# Reading a minibinder's interface with an AlpA family regulator

The target is an AlpA family transcriptional regulator from Arcobacteraceae, or possibly one domain of it. The binder is a 93-residue minibinder.

Target sequence: MENDKLLKIKEVCNLLNVSTRKFYEDIKTDKTFPQSFRLANTKTKLYSQREIREWIDLQMQNNRVS

Starting binder: QANPNDTEDQQIFRAVAPGSLARLKELQRELRRATTPEDIKRAHDEAMDAARKIVRGLQVGGKELGMEEVARKAIRKVRKVAREIEREYRALQ

Co-folded model of the target and the binder:
């Protein structure tokens, strides 16, 4: 919980090094990708940086290229 | 164009659809330029795979952001181009 950063979609795309188009086509549709959430009554969708880094670790474990 | 009532996420999503459509049209042009049977099949398969991913991404994003009508209109355009690609491919067979 502590030491987490809440990221907007552009920050997520920068972290993953993908365009927003690529994010929606290839990443967001993956069922293992972390779900977004909102703070209280705000409208902006946010992501936990910690959850995204954990997801990246899973990719590194499971989807290495030869 | 930015809508003053859209959130930043919604503004970004509005730009996704035209970009995805432009990419599909570029793949359509690649099909039209292909000259060997292997290149024609490869271009067709790539375009169909792209169309499928584009439609799915627009559905997911539209639902999440409450922009289902924006997504639906974009999906109709993508599907129209995909049907054109399929028709063109069949004509080459």
């Amino acid at each position: 919980m502590e030491n987490d950063k809440l990221l907007k979609i552009k920050e997520v795309c920068n972290l993953l090094n993908v365009s927003t188009r690529k994010f929606y086509e290839d990443i967001k549709t993956d069922k293992t990708f972390p779900q977004s959430f909102r703070l209280a009554n705000t409208k902006t969708k946010l992501y936990s940086q910690r959850e995204i880094r954990e997801w990246i670790d899973l990719q590194m474990q499971n989807n290495r290229v030869s | 164009q930015a809508n003053p009532n859209d959130t930043e996420d919604q503004q970004i999503f509005r730009a996704v659809a035209p970009g995805s459509l432009a990419r599909l049209k570029e793949l359509q042009r690649e099909l039209r330029r292909a000259t060997t049977p292997e290149d024609i099949k490869r271009a067709h398969d790539e375009a169909m795979d792209a169309a499928r991913k584009i439609v799915r991404g627009l559905q997911v994003g539209g639902k999440e952001l409450g922009m289902e009508e924006v997504a639906r209109k974009a999906i109709r355009k993508v599907r129209k181009v995909a049907r054109e690609i399929e028709r063109e491919y069949r004509a080459l067979q």

The site on the target combines helical residues (I9, K10, T20, R21, Y24, E25 and D26) with loop residues (K8, K28, T29, S36, K43, T44 and K45). It is rich in positive charge, but also offers an aromatic ring and an acidic pair. The starting binder meets it mainly through helices 1 and 2.

All structures here are computed, and each effect on binding is a call made from a model's assessment of the interface, not a measurement. Each mutant is built on and compared with the baseline, the best design so far. Replacements always refer to the binder.

## 1. A15D and R23H

In helix 1, A15 has no steady target contact. R23 forms a salt bridge with target E25, but also lies against the like-charged target R21. The predicted verdict on A15D with R23H is a greatly improved binder.

H23 hydrogen bonds to both R21 and E25 and still rests against R21, while D15 makes no lasting contact. A mostly neutral histidine plausibly removes repulsion while serving both neighbours, though D15 may contribute too. Both replacements enter the baseline.

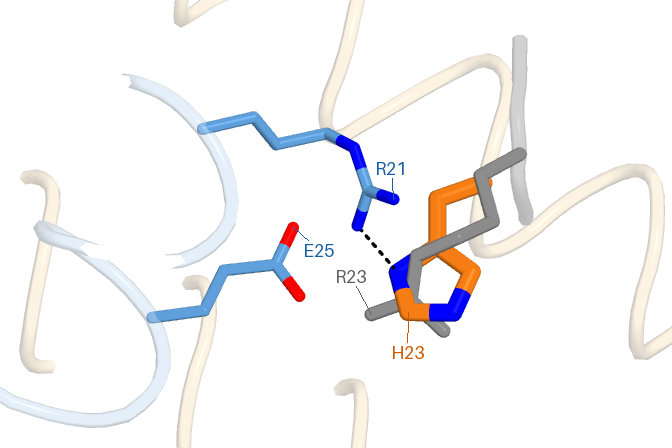
R23H beside target R21 and E25, with the old side chain gray, the new one orange and target residues blue. These views use one predicted model apiece and draw its polar contacts as dashes; the discussion ignores those that don't recur across predictions.

## 2. E8Q and H23E

Binder E8, in helix 1, forms a salt bridge with target K8, and H23 links target R21 and E25. With E8Q and H23E in place, the binder is predicted to fall far short of the baseline.

No reliable bound arrangement emerges, so new contacts cannot be read. Glutamine gives up the charge facing K8, and glutamate at 23 may repel E25.

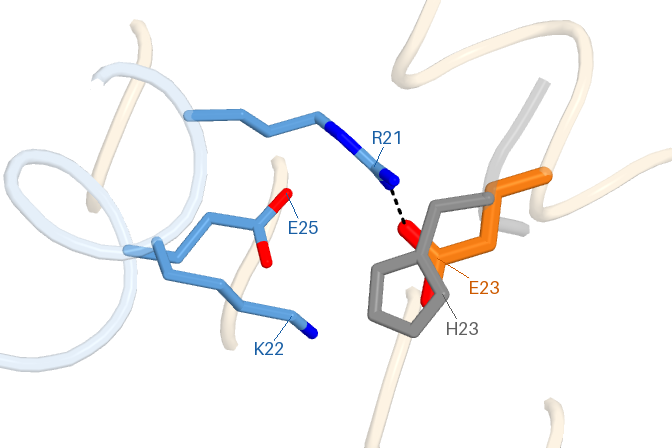
H23E with target R21, K22 and E25.

## 3. E8Q and E64Q

E8 pairs with target K8. In helix 2, E64 forms a salt bridge with target K28, hydrogen bonds to S36, and meets K45 through packing and a backbone hydrogen bond. Introduced into the baseline, E8Q and E64Q produce a large loss in predicted binding.

The binder cannot be placed with confidence. Glutamine keeps roughly the shape of glutamate, which suggests that the lost charges matter on this lysine-rich surface.

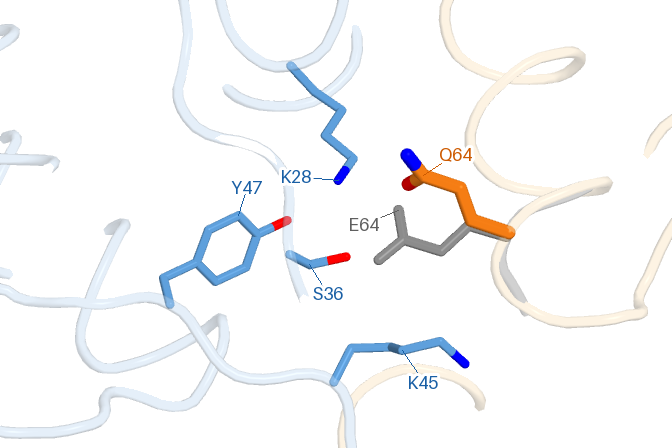
E64Q laid onto the earlier design's pose, with target K28, S36, K45 and Y47.

## 4. T7S and I12Y

T7, in the loop before helix 1, leans on target K43, while I12 sits against target K10 and T20. Should T7S and I12Y be adopted, the target is expected to be held much more weakly.

The modelled complex is too uncertain to show contacts. Tyrosine may be too large for the space isoleucine fills, and serine lacks threonine's methyl group for packing.

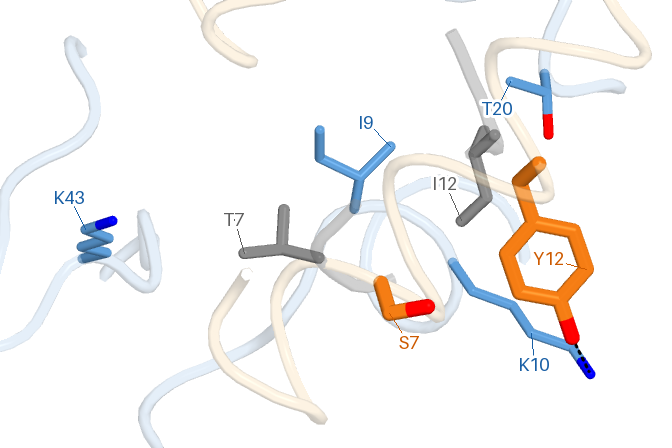
I12Y and T7S with target I9, K10, T20 and K43.

## 5. D9H, K53N and G57I

D9 in helix 1 hydrogen bonds to the backbone of target K45. In helix 2, K53 forms a salt bridge with target D26, and G57 grazes target Y24 and T29. The computed verdict on D9H, K53N and G57I is a severely impaired binder.

No dependable pose is found. Two polar links are at risk, and isoleucine may crowd a spot where glycine lets the helix approach closely.

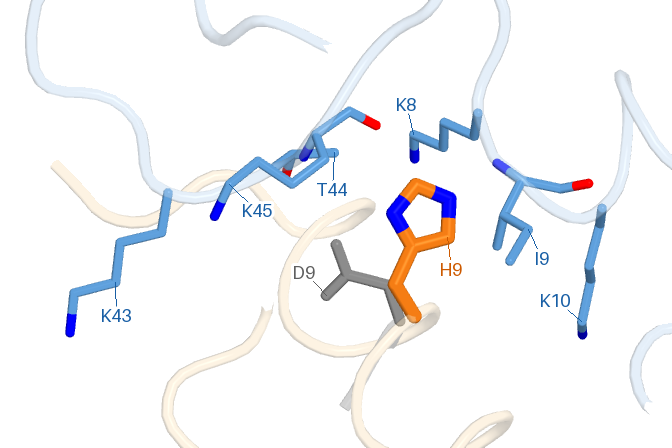
D9H overlaid on the earlier pose, among target K8, I9, K10, K43, T44 and K45.

## 6. E8Q and R56H

E8 holds its salt bridge to target K8, and R56 in helix 2 rests on target T29. With E8Q and R56H in place, the binder underperforms the baseline in the prediction.

Q8 only brushes K8, whereas H56 keeps the T29 contact, making the lost salt bridge the likelier cause. The drop is smaller than in mutants 2 and 3, suggesting that H23E and E64Q did harm of their own.

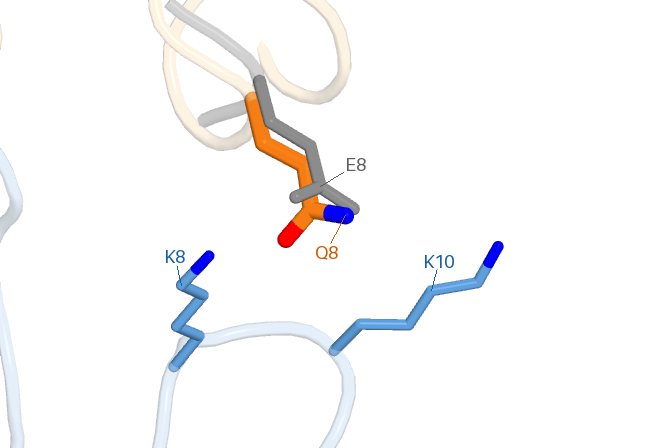
E8Q near target K8 and K10.

## 7. E8N and D9K

These adjacent acids engage target K8 and the backbone of target K45, respectively. Introduced into the baseline, E8N and D9K produce a steep loss in computed binding.

The binder's position is left unresolved. Removing two negative charges and adding a positive one probably turns attraction to the nearby target lysines into repulsion.

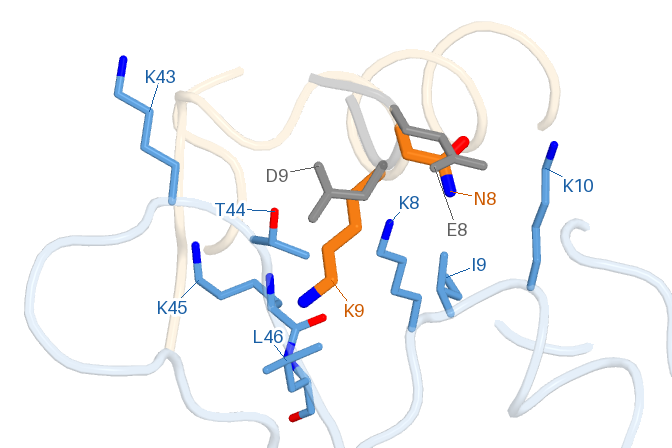
D9K and E8N on the earlier pose, with target K8 to K10 and K43 to L46.

## 8. K53E and G61K

Along helix 2, K53 pairs with target D26, and G61 lightly touches target Y24. Should K53E and G61K be adopted, the predicted hold on the target is far weaker.

There is no trustworthy complex to inspect. E53 would face another acid, while K61 would put a long, charged side chain where there was none. Either could disrupt the fit.

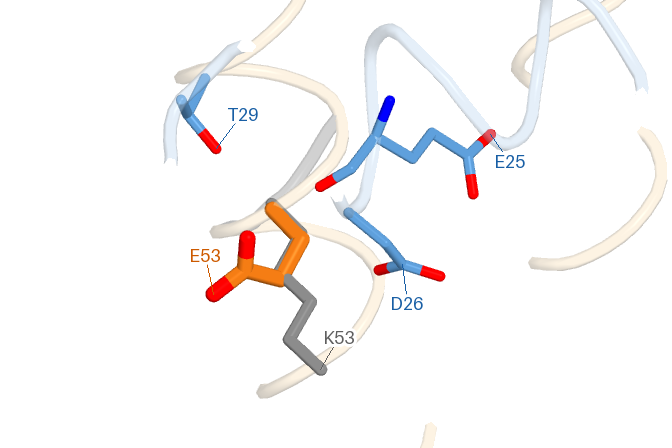
K53E laid onto the earlier pose, with target E25, D26 and T29.

## 9. T7E and E64S

T7 touches target K43, and E64 engages target K28, S36 and K45. For T7E with E64S, the predicted verdict is an impaired binder.

E7 finds no steady partner. S64 keeps the backbone hydrogen bond to K45 and adds another bond to it, but loses K28 and S36. Binder D9 also loses its K45 bond. New hydrogen bonds from binder N3 to target K43, and from binder P4 and N5 to target R38, apparently fail to compensate.

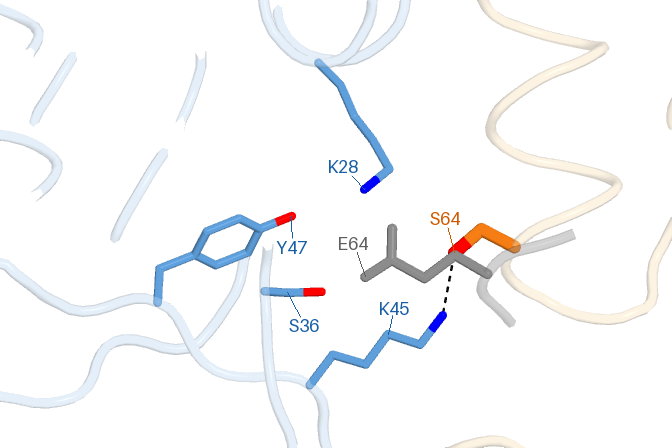
E64S with target K28, S36, K45 and Y47.

## 10. A17L, G19A and R33A

All three positions lie in helix 1. G19 just reaches target R21, while A17 and R33 have no steady target contact. With A17L, G19A and R33A in place, the binder is predicted to outperform the baseline.

A19 now nestles against R21, while L17 and A33 stay off the interface. Binder K53 gains packing against target E25, and binder S20 loses its hydrogen bond to that residue. Alanine offers a methyl group and favors helices more than glycine does, which may explain the gain, although the other replacements could act indirectly. All three join the baseline.

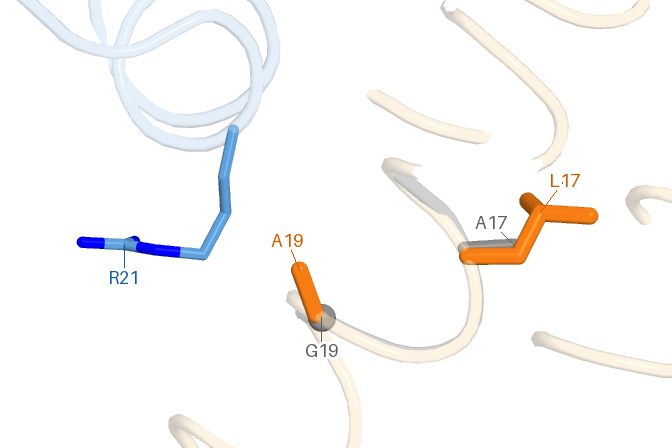
G19A and A17L with target R21.

## 11. A19Q and I54H

A19 contacts target R21, and I54 in helix 2 lies against target E25. Introduced into the baseline, A19Q and I54H produce a large predicted loss in binding.

Q19 scarcely meets R21, while H54 packs against it and hydrogen bonds to E25. Binder D9 and E64 gain contacts, but the D9 bond to target K45, the H23 bond to target R21 and the V16 packing on target Y24 disappear. The new contacts seem a poor trade for the established ones.

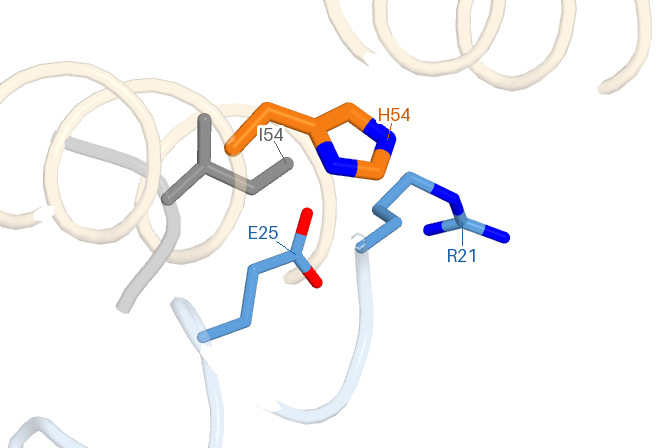
I54H beside target R21 and E25.

## 12. V16L, G57H and E64N

V16 in helix 1 fits among target T20, R21 and Y24. G57 skims target Y24 and T29, and E64 ties into target K28, S36 and K45. Should V16L, G57H and E64N be adopted, the target is expected to be held far more loosely.

The prediction settles on no clear pose. Two larger side chains may crowd Y24, while asparagine cannot keep the K28 salt bridge.

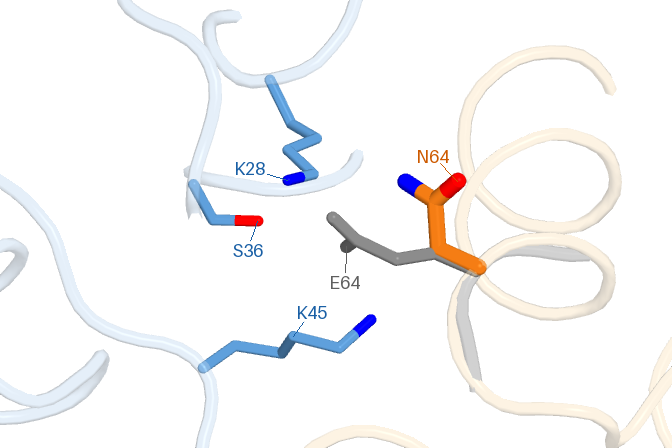
E64N overlaid on the earlier pose, with target K28, S36 and K45.

## 13. F13M and I54M

F13 in helix 1 lies against target Y24, and I54 against target E25. The computed verdict on F13M with I54M is a strongly impaired binder.

M13 loses the Y24 contact, while M54 still reaches E25. Binder H23 loses both its hydrogen bonds, although binder E64 gains one to target Y47. Flexible methionines keep the hydrophobic character, so side-chain shape probably matters at one or both positions.

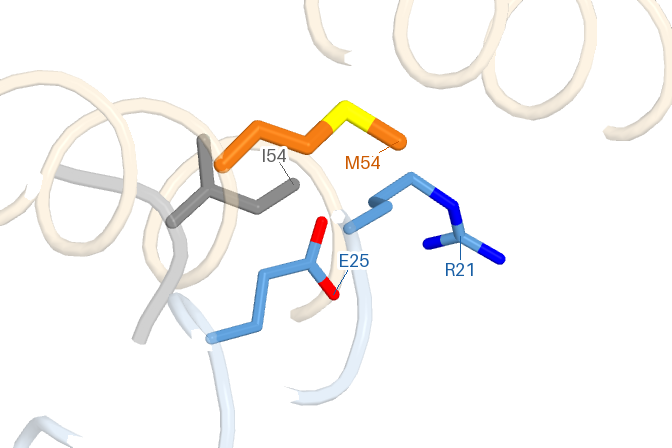
I54M with target R21 and E25.

## 14. D9Y and I54H

D9 bonds to the backbone of target K45, and I54 rests on target E25. With D9Y and I54H in place, the modelled binder trails the baseline by a wide margin.

The pose shifts, and Y9 has no steady partner. H54 again engages target R21 and E25, and binder E64 picks up target Y24 and Y47. Binder T7 and F13 lose their packing, and H23 its bond to R21. That bond vanishes in every mutant that replaces I54, hinting that isoleucine helps preserve the local geometry.

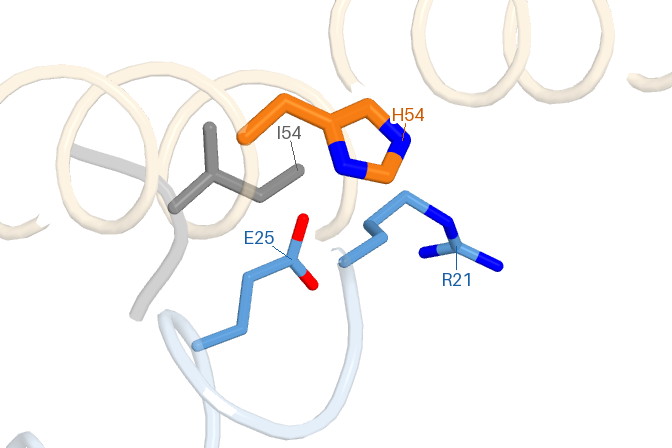
I54H near target R21 and E25.

## 15. V16P, A19K and E64N

V16 contacts target T20, R21 and Y24, A19 touches R21, and E64 engages target K28, S36 and K45. Introduced into the baseline, V16P, A19K and E64N produce a major loss in predicted binding.

No convincing placement results. Proline may distort helix 1, lysine brings positive charge beside R21, and asparagine removes the charge facing K28.

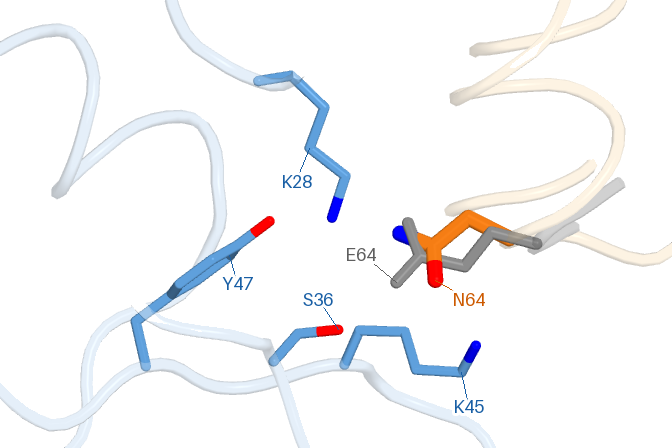
E64N on the earlier pose, with target K28, S36, K45 and Y47.

## 16. D9E, V60L and E64D

D9 bonds to the target K45 backbone, V60 in helix 2 covers target K28 and T29, and E64 reaches K28, S36 and K45. Should D9E, V60L and E64D be adopted, the target is predicted to be held more weakly.

E9 only grazes target I9, T44 and K45, and L60 keeps T29 alone. D64 forms salt bridges with K28 and K45 and retains the backbone bond, but loses S36. Binder T7 leaves target K43. Charge is unchanged, so side-chain length and fit are the likely issue.

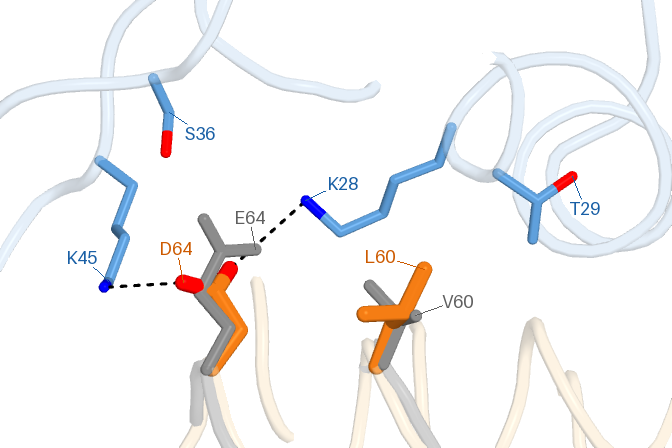
E64D and V60L with target K28, T29, S36 and K45.

## The resulting design

The best design overall is mutant 10, which carries A15D, A17L, G19A, R23H and R33A. Its interface is confidently modelled, and it is predicted to bind far better than the start.

Final binder: QANPNDTEDQQIFRDVLPASLAHLKELQRELRAATTPEDIKRAHDEAMDAARKIVRGLQVGGKELGMEEVARKAIRKVRKVAREIEREYRALQ

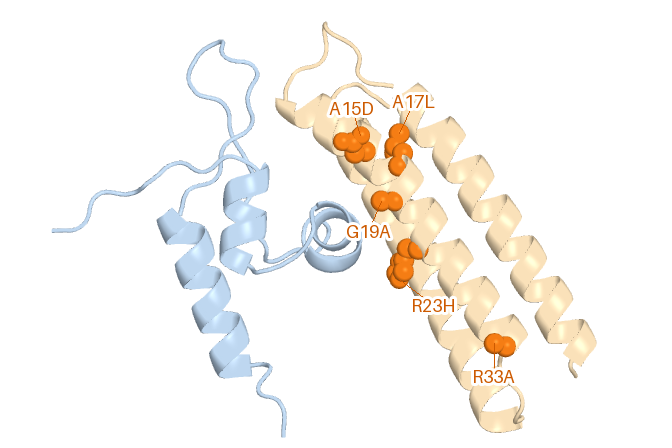
The whole final complex, with the target pale blue, the binder pale orange and side chains that differ from the start as orange spheres.

## What this target wants

Every mutant combines replacements, so preferences at single positions are inferences. The predictions favor acids of the original lengths facing the target's basic loops: binder E8 for target K8, D9 for the K45 backbone, and E64 for K28, S36 and K45. They also favor keeping binder K53 opposite target D26.

For packing, they favor binder I12, F13 and V16 across target K10, T20, R21 and Y24, with binder I54 on E25 and V60 on K28 and T29. Beside target R21, the favored binder residues are a small alanine at 19 and a histidine at 23 that can also bond to E25.

The predictions argue against neutralizing the interface acids, bringing like charges together, enlarging the binder's glycines at 57 and 61, or reshaping its hydrophobic contacts. Both predicted gains come from mutants that adjust the area around target R21, along with positions off the interface, while leaving those acids and hydrophobic residues intact.